# Fitting an antibody Fv to a charged strand surface on an IPT/TIG domain-containing protein

This site mixes arginines and glutamates with small hydrophobic residues across several strands and their flanking loops. Covering it takes water away from charged groups and exposed backbone, so a binder has to offer polar partners while still fitting against the nonpolar patches. The target is an IPT/TIG domain-containing protein from Microthrixaceae.

Target sequence: MLLSNVPSSVLHQADHRHGSSDLAPIGQAAPQSRHGSFRVVLGDGFARDTVVVRYGGVELARRCGVSTRPDGNAGVIVAEVPVGAADHHLTIEVVGRLMSGSMQLSPPTAGEVTVKANLDRLNLHLTLV

Starting Fv: VH: QVQLQESGPGLVKPSETLSLTCTVSGFSISRFGWHWVRQAPGKGLEWLGVIYNAGTPYYNTPFTSRLTISVDTSKNQFSLKLSSVTAADTAVYYCARSYKNYFDHWGQGTLVTVSS VL: EIVLTQSPDFQSVTPKEKVTITCRASQSVDDELHWYQQKPDQSPKLLIKHATTLESGIPSRFSGSGSGTDFTLTINSLEAEDAATYYCQQSDGLTYTFGQGTKLEIK

Computed backbone of the complex, before any changes:
Amino acid sequence: MLLSNVPSSVLHQADHRHGSSDLAPIGQAAPQSRHGSFRVVLGDGFARDTVVVRYGGVELARRCGVSTRPDGNAGVIVAEVPVGAADHHLTIEVVGRLMSGSMQLSPPTAGEVTVKANLDRLNLHLTLV
Amino acid sequence: QVQLQESGPGLVKPSETLSLTCTVSGFSISRFGWHWVRQAPGKGLEWLGVIYNAGTPYYNTPFTSRLTISVDTSKNQFSLKLSSVTAADTAVYYCARSYKNYFDHWGQGTLVTVSS
Amino acid sequence: EIVLTQSPDFQSVTPKEKVTITCRASQSVDDELHWYQQKPDQSPKLLIKHATTLESGIPSRFSGSGSGTDFTLTINSLEAEDAATYYCQQSDGLTYTFGQGTKLEIK
Repeated sequence: MLLSNVPSSVLHQADHRHGSSDLAPIGQAAPQSRHGSFRVVLGDGFARDTVVVRYGGVELARRCGVSTRPDGNAGVIVAEVPVGAADHHLTIEVVGRLMSGSMQLSPPTAGEVTVKANLDRLNLHLTLV
Repeated sequence: QVQLQESGPGLVKPSETLSLTCTVSGFSISRFGWHWVRQAPGKGLEWLGVIYNAGTPYYNTPFTSRLTISVDTSKNQFSLKLSSVTAADTAVYYCARSYKNYFDHWGQGTLVTVSS
Repeated sequence: EIVLTQSPDFQSVTPKEKVTITCRASQSVDDELHWYQQKPDQSPKLLIKHATTLESGIPSRFSGSGSGTDFTLTINSLEAEDAATYYCQQSDGLTYTFGQGTKLEIK
């Protein structure tokens, strides 16, 4: 797997503030690109948590200090589908609680899949939106 | 490339339902967020709601009782229905696509007038 | 609900001047704040995404700054074609909002 060595238009890599990128120079001759993205909406139950997003064993994003606000939102993480993911599982981890939730999702082709993550006392729940 | 086009009646009577369709060409609507935004004459942009590809709509709070957004993937379209309209609902209605949390494509907009 | 308040509502500006437009969120939206330009009878056009990232094809005289609750759009040397209404938009969640708009005119 050569994920860490994939530069390019995938890589308006962003600044750490998640500068989006218009990533995909898409050779549309190609199959729908593996440069789709996951949009993870963090909902209820977070209180100064560290949240990690993985796909196929690859860490895509990490956000510290995640707290759910009075409106029920705790932020949004946009993460690009990595090249060479080992499998098709999207995993959200809440590190300090030793909790995670996982969902099998085919990689979005040239598009975006939105998933909502809600944390209760026992589980991290993922819902496809 | 990707184009969005609003269609529907330009005149709707008070108390009736405003119904618009956005036809997407150049790309499948099975992914992304699909939004409706309106703009009353001389006023600012007002976000109405979104539907994601799993079919779950989310609405701006004032519209939760009157607004329905739906998608028809076989026709590559998504639609807006706004019930019980009044003159205050007169506006240009835009459909738009979101990608990575910002709107990357907009329709041309269509004026809908609510009048007797 | 996240309310975005822009300032000023209206500004008449001489070409070549620096223009600053602000957007204040009622609660933190991190960097999920985007700026659009709308000219009369046209659809909105993306200028700045994620608070600071200039959209491809947008002139470098436009820039964005801020995070959390306070955001600024700057036009460093105003051009005549920049006369338009400018909107901020937040996306920190499943629902979005726009600011009320800032209209710029050239005088």

All structures and binding outcomes here are computational estimates, and none has been measured. Numbering runs sequentially along each chain, without an antibody scheme. Each candidate is built from and compared with the reference, the best design so far.

## The CDR-H2 and CDR-L3 surface

Candidate 1 combines heavy p.Tyr52Ile, light p.Ser91Ile and light p.Leu94Ser, and comes out far behind the starting Fv in the prediction. In the reference, heavy Tyr52 hydrogen-bonds to target Arg39 and rests against target Thr114 and Val129. Light Leu94 covers target Val41 and Lys116, while light Ser91 only grazes the surface. The candidate cannot be placed reliably on the target. Lost packing or crowding could be responsible, but no replacement can be singled out.

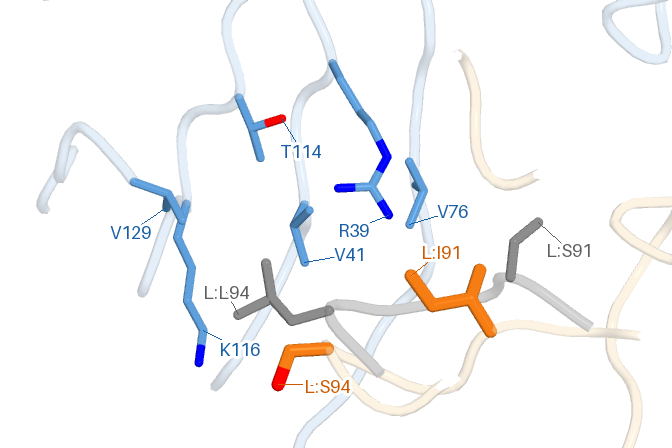
Light p.Leu94Ser and p.Ser91Ile are overlaid on the reference pose, with old side chains gray, new ones orange and target residues, including Arg39, Val41 and Lys116, blue. Throughout, dashed lines are the polar contacts of just the one model drawn; some don't hold up in repeat predictions, and the text doesn't count them.

## The heavy loops around target Glu112

Candidate 2, with heavy p.Phe32Tyr and p.Lys100Gln, is expected to reduce affinity sharply. Heavy Phe32 in CDR-H1 lies against target Gly111. Heavy Lys100 in CDR-H3 lies along target Val78, forms a salt bridge with target Glu80 and has a backbone hydrogen bond with target Glu112. No dependable complex emerges, and this pair alone cannot show which change matters.

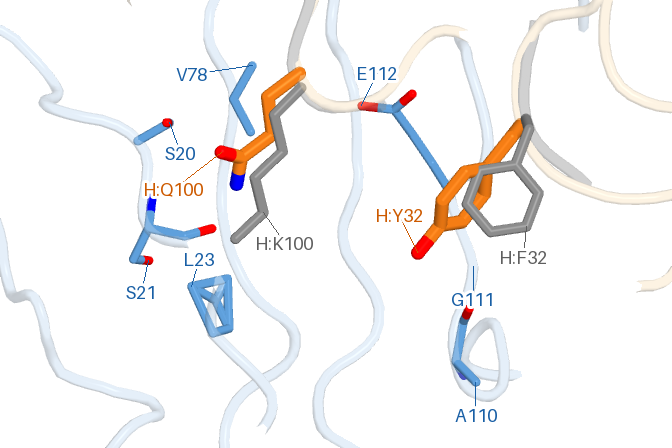
Heavy p.Lys100Gln and p.Phe32Tyr are overlaid on the reference pose near target Val78, Gly111 and Glu112.

Candidate 3 pairs heavy p.Phe32Tyr with heavy p.Asn53Gln and comes out ahead in the prediction. The pose shifts, and heavy Tyr32 stays against target Gly111 but lacks the earlier backbone hydrogen bond to target Glu112. Heavy Gln53 only brushes target Val129, as asparagine does, and heavy Ala54 loses contact with target Leu128. These contacts do not explain the gain. Both replacements enter the reference.

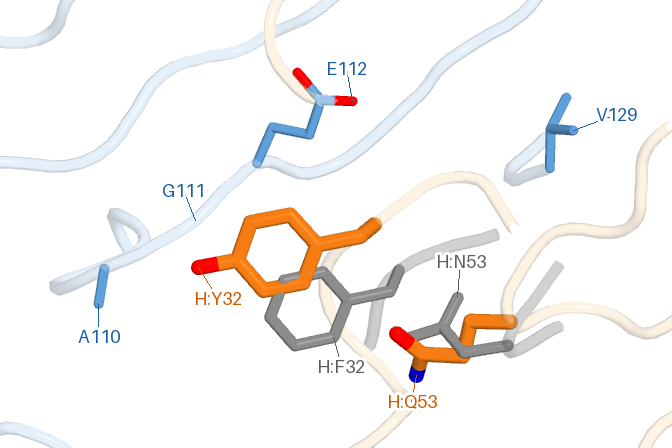
Heavy p.Phe32Tyr and p.Asn53Gln appear with target Ala110, Gly111, Glu112 and Val129.

Candidate 4 carries heavy p.Lys100Gln alone, and a large loss of affinity is expected. No reliable binding mode is found. Glutamine is fairly long and polar, but it is neutral and cannot reproduce the salt bridge to target Glu80. That suggests the charge matters, and this replacement could be enough to account for candidate 2.

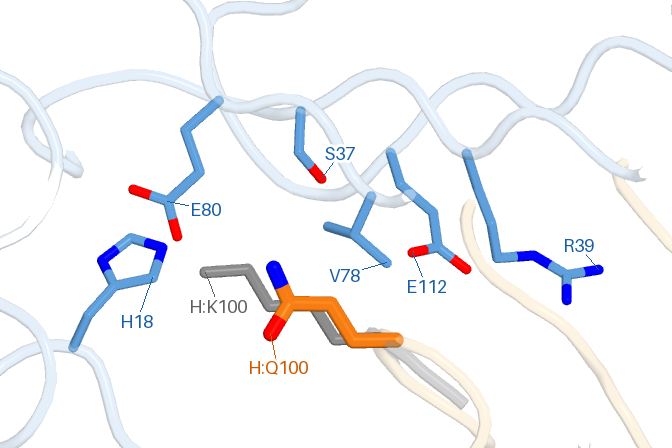
Heavy p.Lys100Gln is overlaid on the reference pose beside target Val78, Glu80 and Glu112.

With heavy p.Thr56Ser, heavy p.Lys100Gln and light p.Asp30Phe, candidate 5 falls far behind in the prediction. Heavy Thr56 has no persistent target contact, whereas light Asp30 sits against target Arg63, a natural neighbor for an acid. The candidate's placement is uncertain, and the added changes do not make up for the missing lysine.

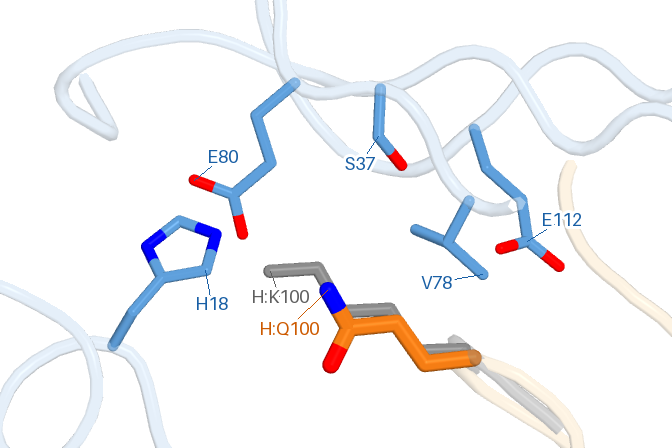
Heavy p.Lys100Gln is superimposed on the reference pose near target Ser37, Val78 and Glu80.

Candidate 6 makes the single replacement heavy p.Lys100Ser, which is expected to reduce affinity greatly. Serine offers neither a charge for target Glu80 nor a long aliphatic stem for target Val78. Those losses plausibly explain why no convincing complex forms.

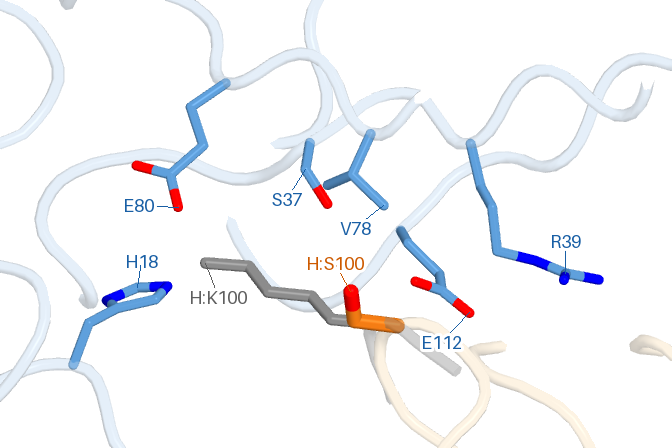
Heavy p.Lys100Ser is overlaid on the reference pose with target Val78, Glu80 and Glu112.

Heavy p.Lys100Gln and p.Asn101Gly together put candidate 7 far behind in the prediction. In the reference, heavy Asn101 hydrogen-bonds to target Arg39 and also touches target Val76. The candidate has no trustworthy pose, but since the glutamine does that alone, little can be learned about the glycine.

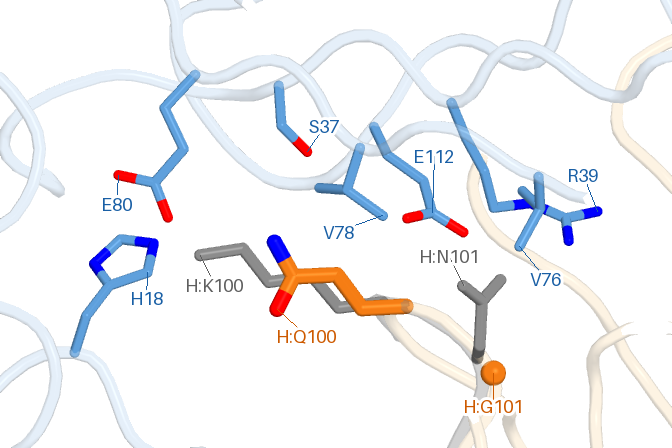
Heavy p.Lys100Gln and p.Asn101Gly are overlaid on the reference pose near target Arg39, Val76 and Glu80.

## The CDR-H1 and CDR-L1 flanks

Candidate 8 introduces heavy p.Ile29Val and p.Trp34Leu and comes out about level in the prediction. Neither position holds a lasting target contact before or after. The pose shifts, adding backbone hydrogen bonds from heavy Gln53 to target Val129 and from light Asp92 to target Asn73, yet these bring no net advantage. The reference stays as it is.

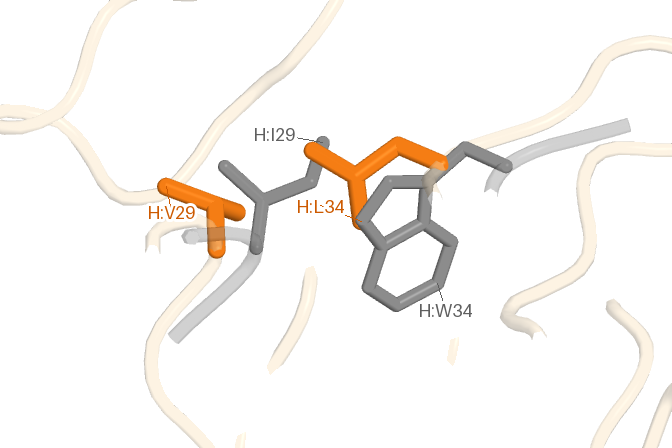
Heavy p.Ile29Val and p.Trp34Leu are shown, with no target residue near enough to draw.

For candidate 9, light p.Gln27Asn, expected affinity is essentially unchanged. The shorter amide still rests against target Arg69, which suggests some tolerance for length here. It is not carried forward.

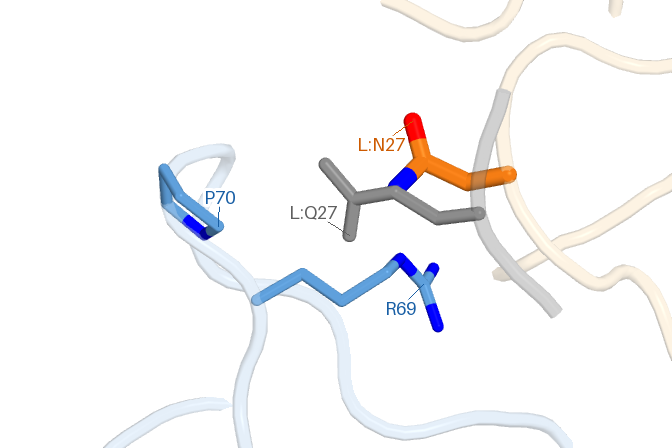
Light p.Gln27Asn appears beside target Arg69 and Pro70.

## CDR-H3 and its neighboring loops

Candidate 10 carries heavy p.Tyr99Pro and p.Tyr102Ala, a pair expected to reduce affinity severely. Heavy Tyr99 lies over target Gly111 and Glu112, while heavy Tyr102 makes no consistent target contact. No reliable pose remains, even with heavy Lys100 present. Removing the rings may cost packing and internal support, and proline may distort the loop.

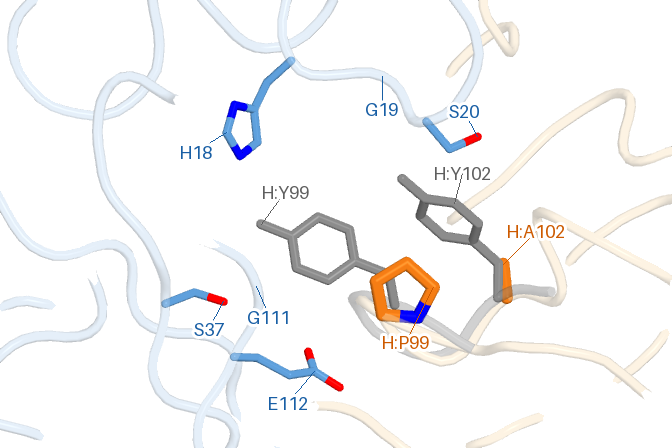
Heavy p.Tyr99Pro and p.Tyr102Ala are overlaid on the reference pose near target His18, Gly111 and Glu112.

In candidate 11, heavy p.Lys100Ala accompanies light p.Leu94Phe, and the prediction puts it far behind. Alanine cannot pair with target Glu80. Phenylalanine adds bulk where leucine meets target Val41 and Lys116, but without a credible complex its fit cannot be judged.

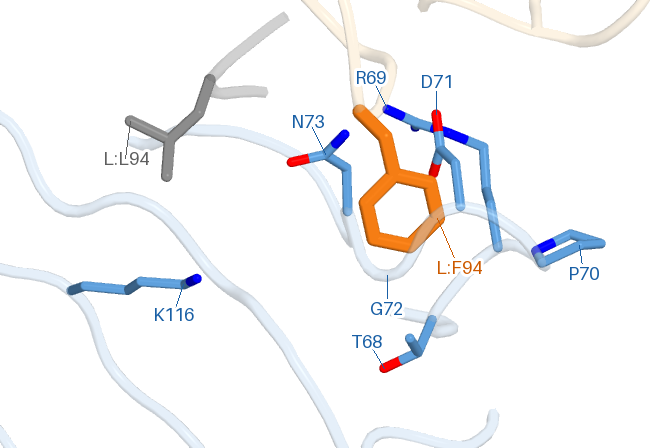
Light p.Leu94Phe is overlaid on the reference pose near target Arg69, Asn73 and Lys116.

Candidate 12 combines heavy p.Thr56Ser, p.Lys100Gln and p.Asn101Gly, and is expected to bind much more weakly. This is candidate 7 plus a serine in CDR-H2, and it likewise finds no settled placement. The missing partner for target Glu80 remains the simplest explanation.

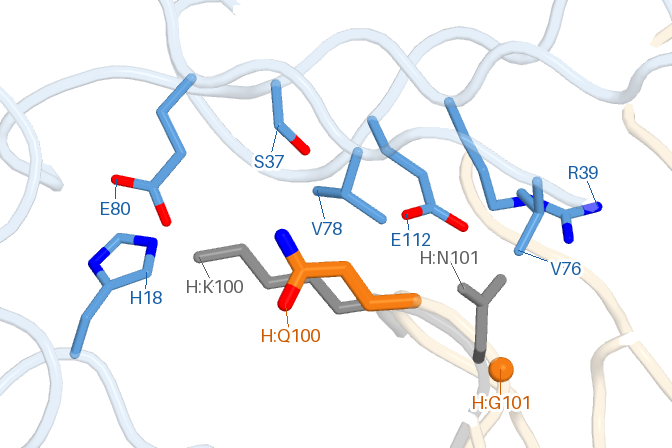
Heavy p.Lys100Gln and p.Asn101Gly are superimposed on the reference pose beside target Arg39, Val78 and Glu80.

Heavy p.Tyr52Glu with heavy p.Lys100Thr leaves candidate 13 far behind in the prediction. Glutamate could in principle pair with target Arg39, but it gives up the ring that contacts that arginine and target Val129. Threonine removes the lysine's charge, which may be sufficient reason for the unresolved pose.

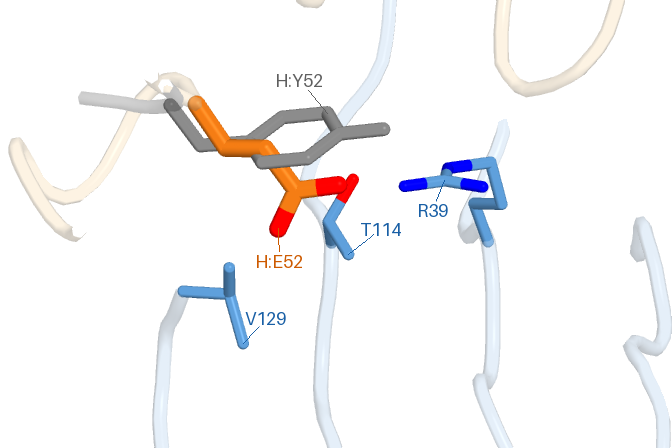
Heavy p.Tyr52Glu is overlaid on the reference pose with target Arg39, Thr114 and Val129.

Candidate 14 combines heavy p.Ile29Val, p.Thr56Ser and p.Asn101Gly, and is expected to enhance affinity. In a shifted pose, heavy Ser56 settles against target Val129 and hydrogen-bonds to its backbone through both main chain and hydroxyl. Heavy Tyr32 and Gln53 gain hydrogen bonds to the backbones of target Ala110 and Thr114, respectively. Heavy Gly101 only skims target Arg39, which loses its hydrogen bonds to heavy positions 52 and 101. Heavy Val29 has no stable target contact.

The smaller side chains may let the Fv seat better against exposed backbone, though their contributions cannot be separated. Candidate 12 shares the serine and glycine, so any benefit from them seems to require heavy Lys100. All three replacements join the reference.

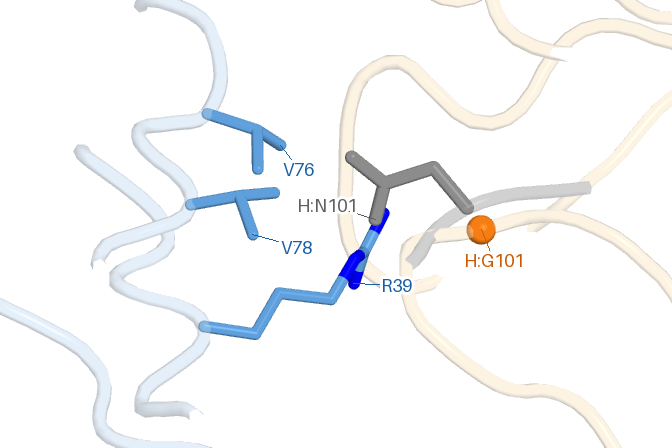
Heavy p.Asn101Gly appears with target Arg39, Val76 and Val78.

## CDR-H2 at the end of the target chain

Candidate 15 makes heavy p.Ala54Gly along with the reversions heavy p.Ser56Thr and p.Gly101Asn, and comes out far behind in the prediction. Heavy Gly54 keeps the backbone hydrogen bond to target Val129 but loses alanine's packing against target Leu128 and Val129. Heavy Thr56 scarcely reaches that valine. Heavy Asn101 and Tyr52 regain their hydrogen bonds to target Arg39, while light Glu32 loses contact with target Val76. A close fit at the target's last residues may therefore be worth more than the restored bonds, although no replacement is isolated.

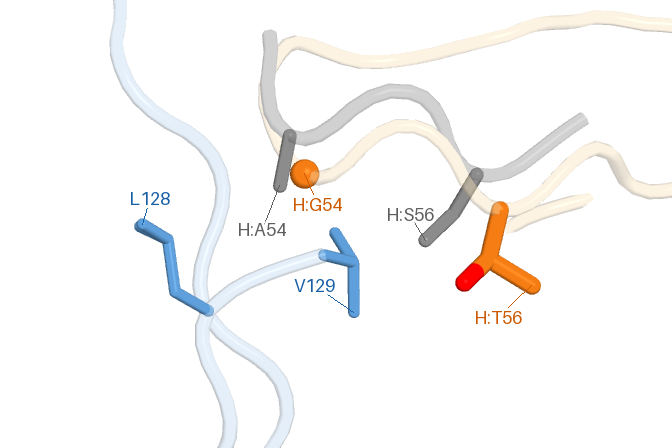
Heavy p.Ala54Gly and p.Ser56Thr appear beside target Leu128 and Val129.

Candidate 16 makes the single replacement heavy p.Pro57Thr, which is expected to enhance affinity and is kept. Neither residue steadily touches the target, so contacts do not explain the result. Releasing proline's backbone constraint might help neighboring heavy Ser56 sit comfortably, but that is conjecture.

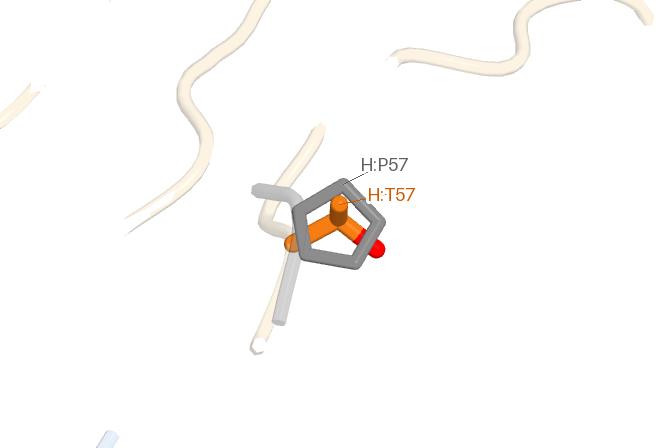
Heavy p.Pro57Thr is shown, with no target residue close enough to draw.

## The whole interface

Candidate 16 is the best design overall and comes out far ahead of the start in the prediction, with a confidently modelled interface. It carries heavy p.Ile29Val, p.Phe32Tyr, p.Asn53Gln, p.Thr56Ser, p.Pro57Thr and p.Asn101Gly, with the light chain unchanged.

Final Fv: VH: QVQLQESGPGLVKPSETLSLTCTVSGFSVSRYGWHWVRQAPGKGLEWLGVIYQAGSTYYNTPFTSRLTISVDTSKNQFSLKLSSVTAADTAVYYCARSYKGYFDHWGQGTLVTVSS VL: EIVLTQSPDFQSVTPKEKVTITCRASQSVDDELHWYQQKPDQSPKLLIKHATTLESGIPSRFSGSGSGTDFTLTINSLEAEDAATYYCQQSDGLTYTFGQGTKLEIK

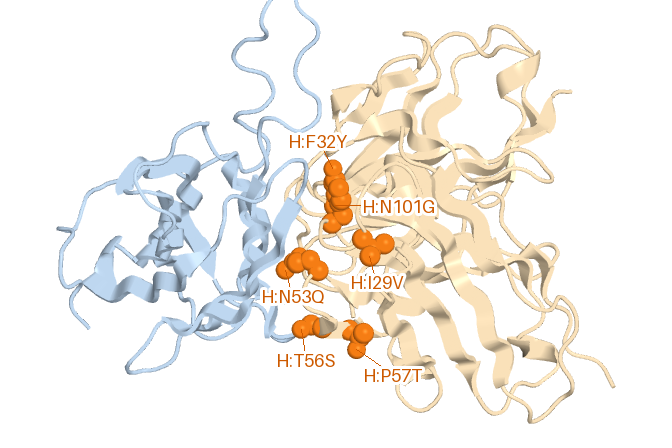
The final complex shows the target in pale blue and the binder in pale orange, with side chains that differ from the start as orange spheres.

The predictions most consistently favor lysine at heavy 100, with its stem against target Val78 and its charge at target Glu80. They also favor small residues fitted around target Val129, namely heavy Ala54 and Ser56, with threonine preferred over proline at heavy 57. Heavy Tyr32 and Gln53 provide polar partners for target backbone, and heavy Gly101 leaves room near target Arg39. Of these preferences, only those at heavy 57 and 100 rest on single replacements.

The favored model keeps aromatic packing at heavy Tyr52 and Tyr99 and aliphatic packing at light Leu94. Light Asp30, Glu32 and Asp92 form salt bridges with target Arg63, Arg39 and Arg69, respectively, although none is tested alone. The predictions argue against neutralizing heavy 100 and, less cleanly, against stripping the CDR-H3 tyrosines or trading the fit at target Val129 for extra hydrogen bonds to target Arg39.